# Nanobody substitutions at the surface of a cupin barrel protein

The binder covers a patch of strands and adjoining loops, with exposed hydrophobic side chains bordered by charged ones. This surface belongs to a cupin 2 conserved barrel domain-containing protein from Xanthomonadaceae, and the binder is a 113-residue nanobody. All structures and binding outcomes described here are computed, and none comes from experiment.

Target sequence: MTRFQLLAICLTATLATNAFAQDMAATAGDKARVVLDNARVRVIELNMPPGSSTGVHSHGDNLVVFLTGGSAVQTMADGTTKTIERKPGEVSWSDPVTHDTKNTGKSATRTLVIELKDAAP

Starting nanobody: DVQLQASGGGSVQAGGSLRLSCVASQNILTFIMMGWYRQVPGSQRERVALIVLTNIEYAGSVEGRFTISRDNAKNSIYLQMNNLKPEDSAVYYCRAVDLRSYWGQGTQVTVSS

Folding the sequences together gives this model.
Amino acid sequence: MTRFQLLAICLTATLATNAFAQDMAATAGDKARVVLDNARVRVIELNMPPGSSTGVHSHGDNLVVFLTGGSAVQTMADGTTKTIERKPGEVSWSDPVTHDTKNTGKSATRTLVIELKDAAP
Amino acid sequence: DVQLQASGGGSVQAGGSLRLSCVASQNILTFIMMGWYRQVPGSQRERVALIVLTNIEYAGSVEGRFTISRDNAKNSIYLQMNNLKPEDSAVYYCRAVDLRSYWGQGTQVTVSS
Repeated sequence: MTRFQLLAICLTATLATNAFAQDMAATAGDKARVVLDNARVRVIELNMPPGSSTGVHSHGDNLVVFLTGGSAVQTMADGTTKTIERKPGEVSWSDPVTHDTKNTGKSATRTLVIELKDAAP
Repeated sequence: DVQLQASGGGSVQAGGSLRLSCVASQNILTFIMMGWYRQVPGSQRERVALIVLTNIEYAGSVEGRFTISRDNAKNSIYLQMNNLKPEDSAVYYCRAVDLRSYWGQGTQVTVSS
């Protein structure tokens, strides 16, 4: 009874860990609320307590509107970090990237992430 | 379709200046973002300077040396590059985004020591 039933176990665990790693709407948990999702854009409201993180995620081209000001550190896939300081009402552009964003400020932050969906040619 | 024409590249010695121009085929107020990227062979394009609605962003390596500006009447953006360094040598690309991304032809900047 030492037949190779063991082969199925490794495959299942691998698939489960990859399913959530990339979409911020999933990785940020209840900190992310989808407030608009249509053919052109998806808008996510992020409410991030001090010290909290989005989790590692990937995104395409997007804008971030800072409804509050805040301080954050982004950790890139290669381990490098970038410090972000923003005032209320600022807008920033984001190229496609895989990163994790942590609120390093003393107050909760509130932002809108406006993800652009490419139209088909 | 949107066309972007970049110009103003060339060769200069370190410490010199160049001014890049990019002319769009349509009203640039239709774009969420316009800006400059650069690429050296074997690397991905990297952002240099962007105008995102009313906000301006610079790469850390060029901040204080480069200035992006726009002229809505001429449907153009510009990149003033001062105190150029050999590591600024690259092909520079103009980009515009409404919901789709549009790229201009590159213009070569070469900075010799």

Numbering is sequential along each chain and follows no antibody scheme. Each variant is built on the best design so far and compared with it, and its substitutions are carried forward only where stated.

## The surface around the target's Trp93

The first variant changes leucine 50 to isoleucine and arginine 95 to glycine, and is predicted to impair binding severely. In the starting nanobody, Leu50 of CDR2 rests on the target's Trp93, while Arg95 of CDR3 forms salt bridges with the target's Asp61 and Asp95. The variant yields no reliable complex. Glycine cannot pair with either aspartate, a plausible cause, although the isoleucine may contribute.

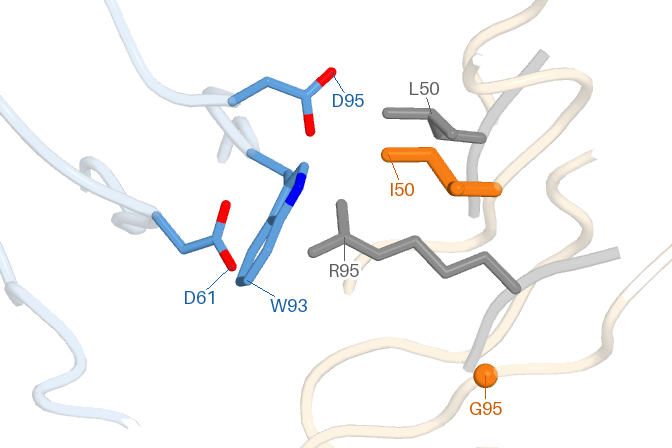
Arginine 95 to glycine and leucine 50 to isoleucine near the target's Asp61, Trp93 and Asp95, with old side chains in gray, new ones in orange and target residues in blue. Throughout, dashed lines are the polar contacts of just the one model drawn; only those that persist from model to model count as bonds in the text.

Changing leucine 50 to phenylalanine and leucine 99 to phenylalanine gives a variant that underperforms in silico. Phe50 still lies against the target's Trp93. In CDR3, Phe99 keeps the leucine's contact with the target's Arg40 and also reaches Val41, while framework Arg47 gains packing on the target's Asp95. These added contacts do not explain the decline.

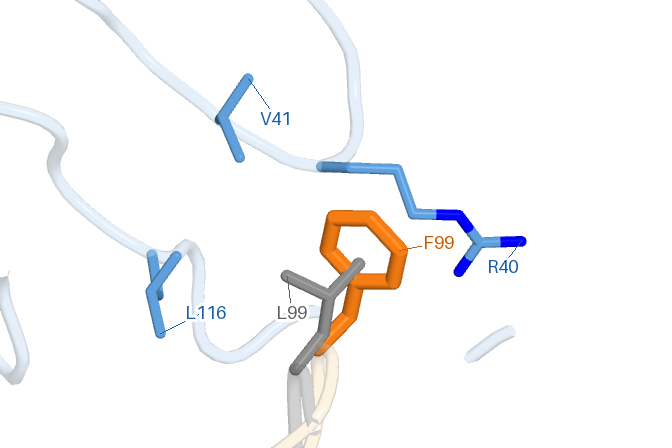
Leucine 99 to phenylalanine beside the target's Arg40, Val41 and Leu116.

With isoleucine 32 to serine and leucine 50 to tryptophan, the nanobody scores about level with the starting design, which is retained. Ile32 of CDR1 packs against the target's Leu63, whereas the small, polar serine only grazes it. Trp50 maintains the contact with the target's Trp93. Elsewhere, the binder's Val52 reaches Leu63, Arg47 packs against Asp95, and Glu57 trades a hydrogen bond to the Trp93 backbone for a salt bridge with the target's Arg86. Gains and losses may cancel.

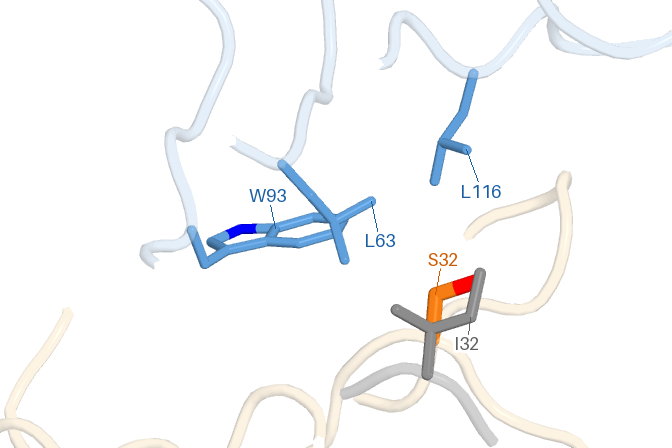
Isoleucine 32 to serine, shown with the target's Leu63, Trp93 and Leu116.

A variant combining isoleucine 32 to methionine, leucine 50 to methionine and valine 97 to methionine scores far below the starting design. The original residues cover a hydrophobic patch on the target, Ile32 on Leu63 and both Leu50 and Val97 of CDR3 on Trp93. No dependable binding mode remains, suggesting that long, flexible side chains fit poorly here despite being nonpolar.

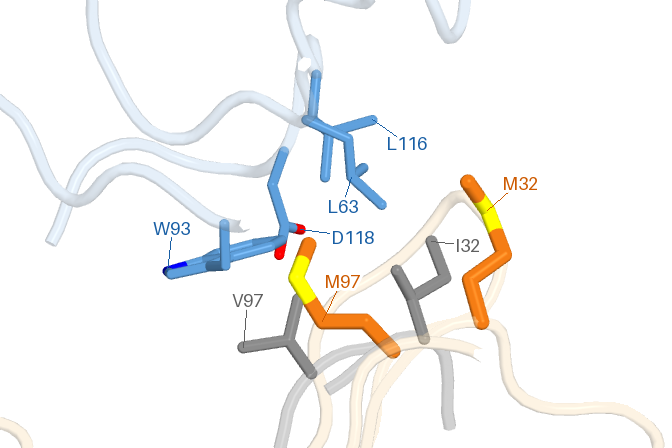
Valine 97 to methionine and isoleucine 32 to methionine near the target's Leu63, Trp93, Leu116 and Asp118.

Isoleucine 32 to leucine, paired with aspartate 98 to asparagine, is predicted to diminish binding. Leu32 preserves the contact with the target's Leu63 and adds one with Leu116. Position 98 of CDR3 only brushes Leu116, whether charged or neutral. The contacts offer no clear cause.

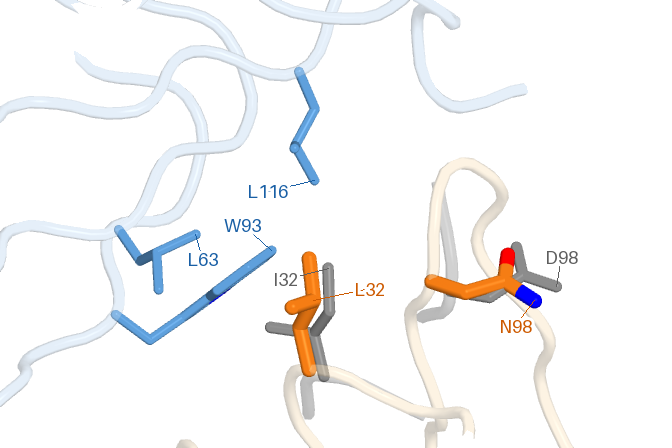
Isoleucine 32 to leucine and aspartate 98 to asparagine with the target's Leu63, Trp93 and Leu116.

## The strand at the target's Val91 and the CDR3 contacts

Valine 52 to threonine, valine 97 to lysine and arginine 100 to leucine together underperform heavily in silico. Val52 of CDR2 touches the target's Val91 and Trp93, Val97 touches Trp93, and Arg100 of CDR3 has no persistent partner. The variant cannot be placed on the target with confidence. A charged lysine in a hydrophobic contact is a reasonable suspect, but its effect is not isolated.

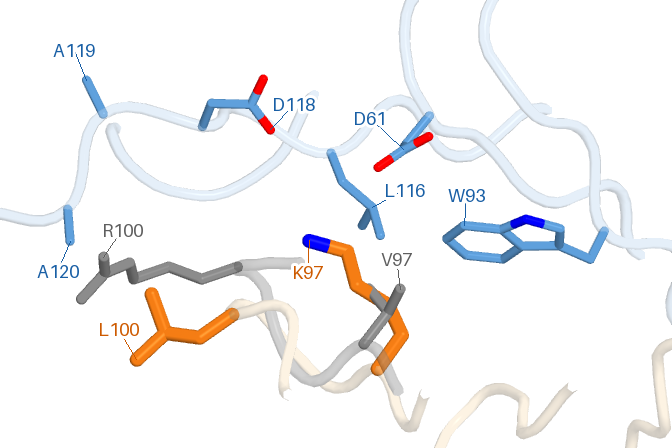
Valine 97 to lysine and arginine 100 to leucine near the target's Asp61, Trp93, Leu116 and Asp118.

The next variant carries valine 52 to threonine with leucine 99 to isoleucine, and is predicted to improve binding. Threonine resembles valine in shape but has a hydroxyl group. Thr52 gives up contact with the target's Trp93, keeps packing on Val91 and hydrogen-bonds to the Val91 backbone, as the binder's Thr54 now does too. The binder's Glu57 leaves the target's Ser92 and Trp93 to pair with Arg86, and Leu53 loses contact with Val91. Ile99 meets the target's Arg40 as leucine did, so the new polar contacts of CDR2 are the likelier source of the gain. Both substitutions are carried forward.

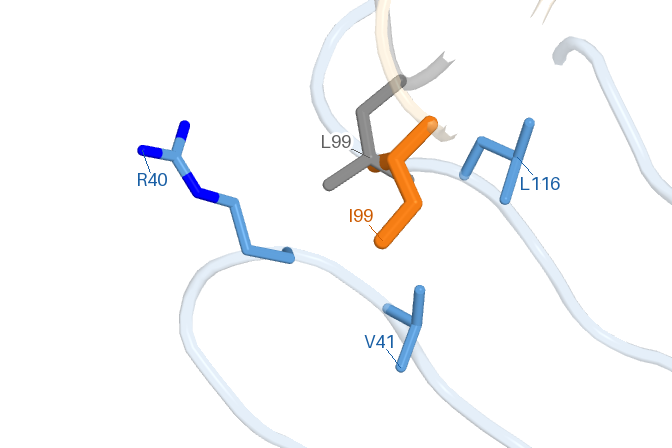
Leucine 99 to isoleucine beside the target's Arg40, Val41 and Leu116.

Replacing three CDR2 residues, threonine 52 to tyrosine, asparagine 55 to aspartate and glutamate 57 to asparagine, is predicted to diminish binding sharply. Beforehand, Thr52 and Asn55 hydrogen-bond to the target's Val91 backbone, Asn55 lies against Glu90, and Glu57 pairs with Arg86. No credible complex emerges afterward. Tyrosine may crowd the strand, aspartate may repel Glu90, and Asn57 cannot form a salt bridge.

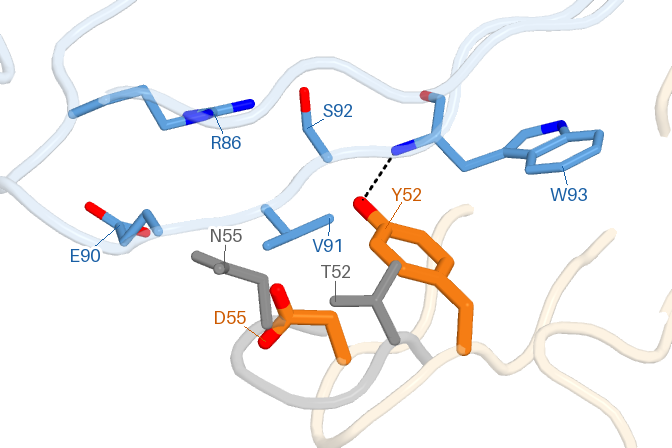
Threonine 52 to tyrosine and asparagine 55 to aspartate along the target's Arg86, Glu90, Val91, Ser92 and Trp93.

A variant with asparagine 55 to arginine, isoleucine 99 to tyrosine and serine 101 to alanine scores far below the best design so far. Asn55 engages the target's Glu90 and Val91, Ile99 rests on Arg40, and Ser101 of CDR3 skims Asp118 and Ala120. Although arginine could in principle pair with Glu90, the variant's position is unresolved. The bulkier side chains at 55 and 99 may not fit.

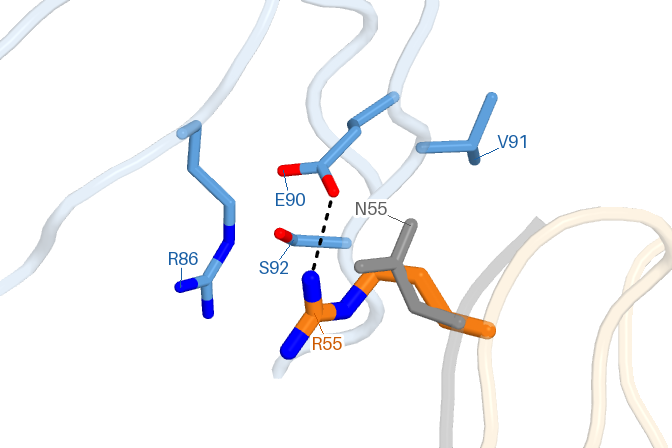
Asparagine 55 to arginine near the target's Arg86, Glu90, Val91 and Ser92.

Threonine 52 to valine, glutamate 57 to isoleucine and isoleucine 99 to tyrosine are together predicted to impair binding greatly. The first two remove the hydroxyl beside the target's Val91 backbone and the charge that pairs with Arg86, while the third enlarges the residue facing Arg40. Any of these could explain why no trustworthy arrangement is found.

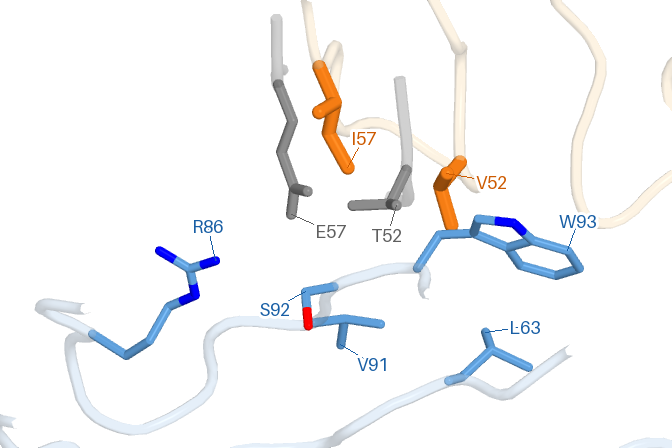
Threonine 52 to valine and glutamate 57 to isoleucine with the target's Leu63, Arg86, Val91 and Trp93.

Within CDR3, valine 97 to lysine, aspartate 98 to leucine and isoleucine 99 to leucine cause the nanobody to underperform by a wide margin in silico, with no reliably modelled complex. Asp98 has no steady contact to lose, and leucine at 99 already meets the target's Arg40 in the starting design. Suspicion again falls on lysine replacing the valine against the target's Trp93.

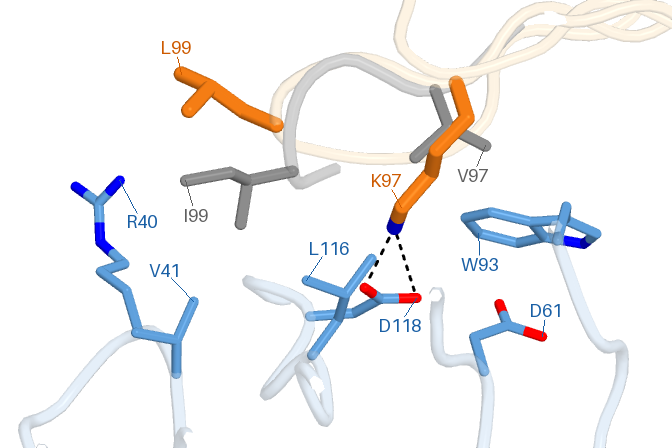
Isoleucine 99 to leucine and valine 97 to lysine near the target's Arg40, Val41, Trp93 and Leu116.

## The target's Trp93 and the neighboring charged loops

Leucine 50 to tryptophan, aspartate 98 to asparagine and isoleucine 99 to leucine are together predicted to boost binding. Trp50 takes over the contact with the target's Trp93, Asn98 lightly touches Leu116, and Leu99 stays on Arg40. Framework Arg47 now packs against the target's Trp93 and Asp95 and is no longer close to the like-charged Lys82. The broad tryptophan ring may help organize this region, though no single substitution can be credited. All three are carried forward.

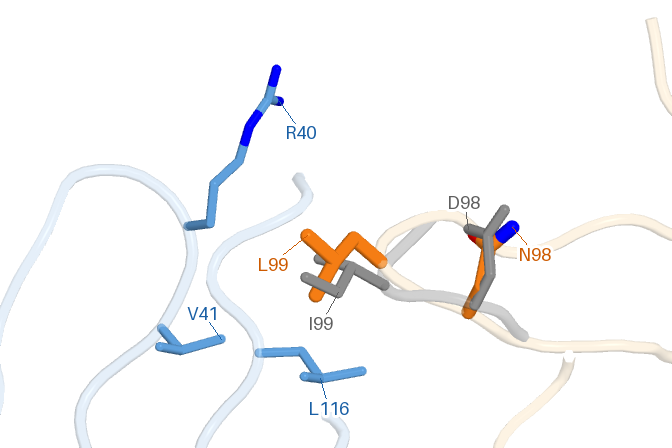
Isoleucine 99 to leucine and aspartate 98 to asparagine beside the target's Arg40, Val41 and Leu116.

When tryptophan 50 to leucine is combined with valine 97 to alanine, the variant scores far below the best design so far. Both smaller residues still touch the target's Trp93. However, the binder's Arg47 loses its packing on Trp93 and Asp95, and Thr52 its packing on Val91. Removing bulk at two points around Trp93 appears to loosen the wider interface.

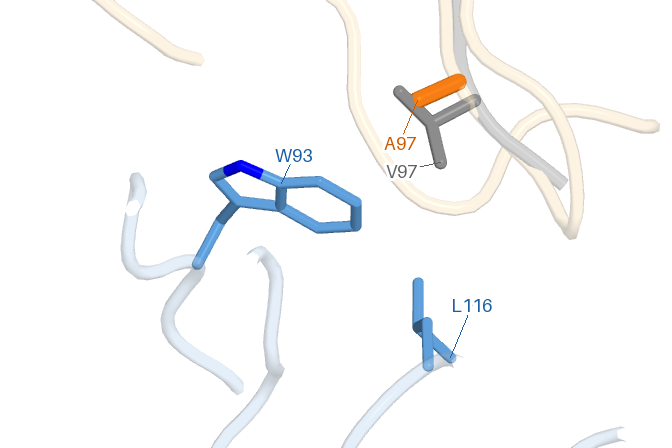
Valine 97 to alanine with the target's Trp93 and Leu116.

Threonine 52 to serine, leucine 99 to asparagine and serine 101 to isoleucine are predicted to impair binding markedly. Thr52 both packs and hydrogen-bonds at the target's Val91, Leu99 covers Arg40, and Ser101 has no lasting contact. The variant has no well-defined placement. Serine keeps the hydroxyl but lacks the methyl group, and asparagine is polar, so lost nonpolar packing is a possible cause.

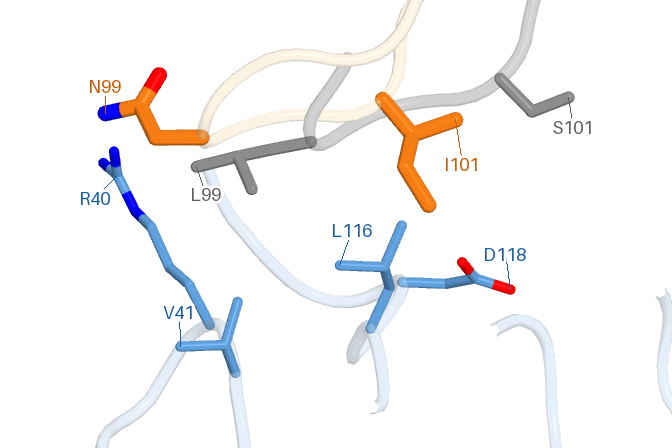
Leucine 99 to asparagine and serine 101 to isoleucine near the target's Arg40, Val41, Leu116 and Asp118.

The variant bearing isoleucine 32 to leucine, valine 97 to leucine and leucine 99 to valine underperforms severely in silico. In the best design so far, Ile32 and Val97 both lie against the target's Trp93, and Leu99 against Arg40. All three replacements remain aliphatic, yet no convincing complex forms, which suggests that length and branching matter.

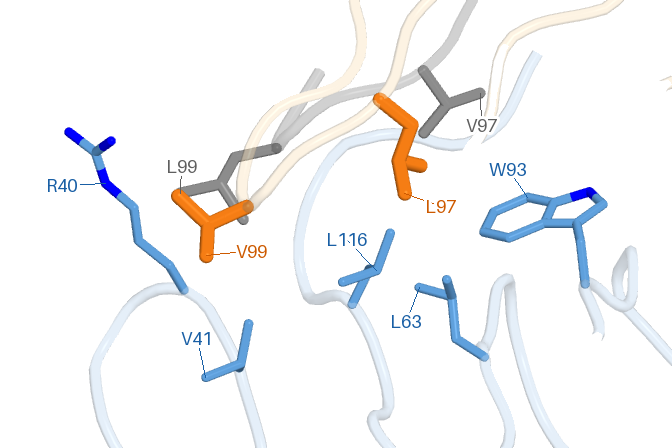
Leucine 99 to valine and valine 97 to leucine near the target's Arg40, Val41, Leu63 and Trp93.

Arginine 95 to lysine with leucine 99 to aspartate is predicted to diminish binding. Lys95 keeps the salt bridges to the target's Asp61 and Asp95, Asp99 replaces packing on Arg40 with a salt bridge, and the binder's Ser101 hydrogen-bonds to Asp61. However, the binder's Ile32 and Trp50 lose contact with the target's Trp93, while Arg47 stops packing on Asp95 and again approaches Lys82. The new polar contacts apparently do not compensate.

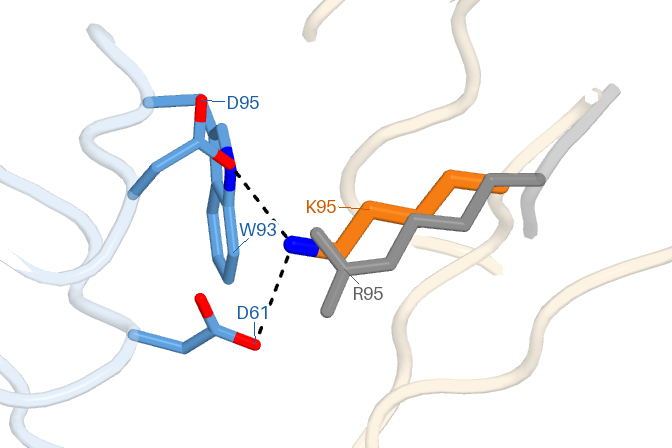
Arginine 95 to lysine with the target's Asp61, Trp93 and Asp95.

Reverting two positions, tryptophan 50 to leucine and threonine 52 to valine, scores below the best design so far. Leu50 still touches the target's Trp93. Val52 packs along Val91, Ser92 and Trp93 but lacks threonine's hydrogen bond. The binder's Tyr37 gains a hydrogen bond to Trp93 and Leu53 regains Val91, whereas Ile32 loses its packing on Trp93, and Arg47 on both Trp93 and Asp95. The result supports Trp50 and Thr52 as a pair without separating their contributions.

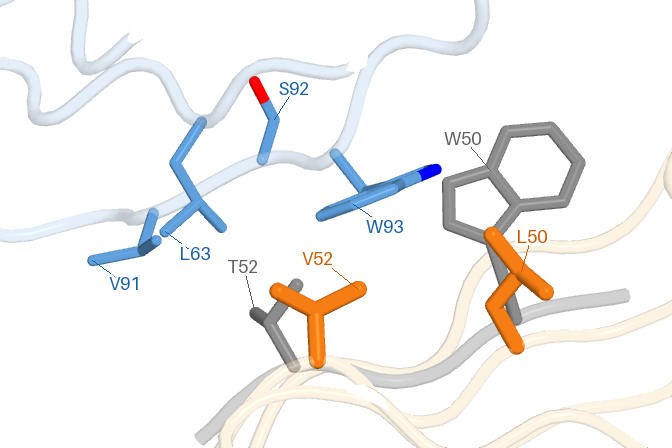
Threonine 52 to valine and tryptophan 50 to leucine with the target's Leu63, Val91, Ser92 and Trp93.

A variant with leucine 29 to arginine, isoleucine 32 to valine and serine 101 to threonine outperforms the best design so far in silico. Position 29 of CDR1 makes no steady contact before or after. Val32 rests on the target's Leu63 where isoleucine touched Trp93, and Thr101 grazes Asp61 and Ala120. The binder's Thr52 extends its packing to Ser92 and Trp93. The shorter valine may allow a closer fit, although the three effects are not separated. All three substitutions are carried forward.

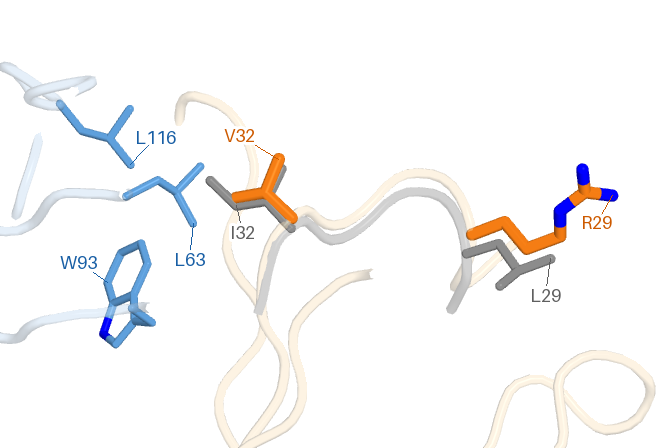
Isoleucine 32 to valine and leucine 29 to arginine, shown with the target's Leu63, Trp93 and Leu116.

## The complete interface

This last variant is the best overall. It scores far above the starting nanobody and has a confidently predicted interface, differing from the start by Arg29, Val32, Trp50, Thr52, Asn98 and Thr101.

Final nanobody: DVQLQASGGGSVQAGGSLRLSCVASQNIRTFVMMGWYRQVPGSQRERVAWITLTNIEYAGSVEGRFTISRDNAKNSIYLQMNNLKPEDSAVYYCRAVNLRTYWGQGTQVTVSS

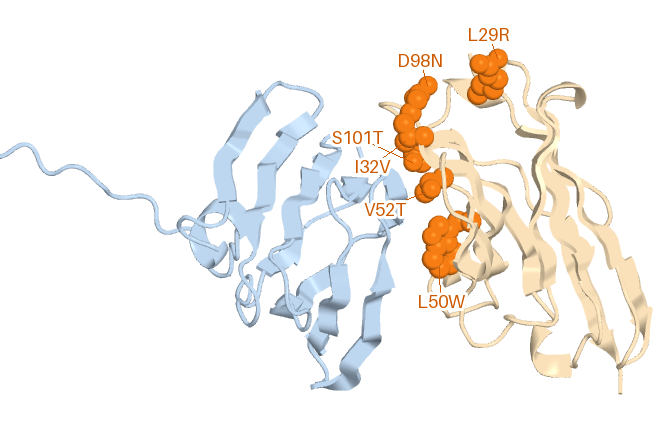
The whole final complex, with the target in pale blue, the binder in pale orange and side chains that differ from the start as orange spheres.

The predictions favor close packing around the target's Trp93, supplied by the binder's Met33, Arg47, Trp50, Thr52 and Val97. Beside this center, they favor a compact aliphatic residue at binder position 32 against the target's Leu63, and leucine or isoleucine at 99 against Arg40. Along the target's Val91 strand, small polar side chains are preferred, with the binder's Thr52, Thr54 and Asn55 hydrogen-bonding to the backbone and Asn55 also to Glu90. Complementary charges complete the interface: the binder's Glu57 pairs with the target's Arg86, Arg95 with Asp61 and Asp95, and Arg47 with Asp95, which also hydrogen-bonds to the binder's Tyr37.

The predictions disfavor variants that replace Val97, put aromatic or polar residues at 99, remove the charge at 57 or 95, or add bulk at 52 or 55. Because these substitutions always come with others, each warning is an inference. Overall, the modelled target favors well-fitted packing on Trp93 with polar partners around it, and extra contacts at the edge do not appear to make up for disturbing that center.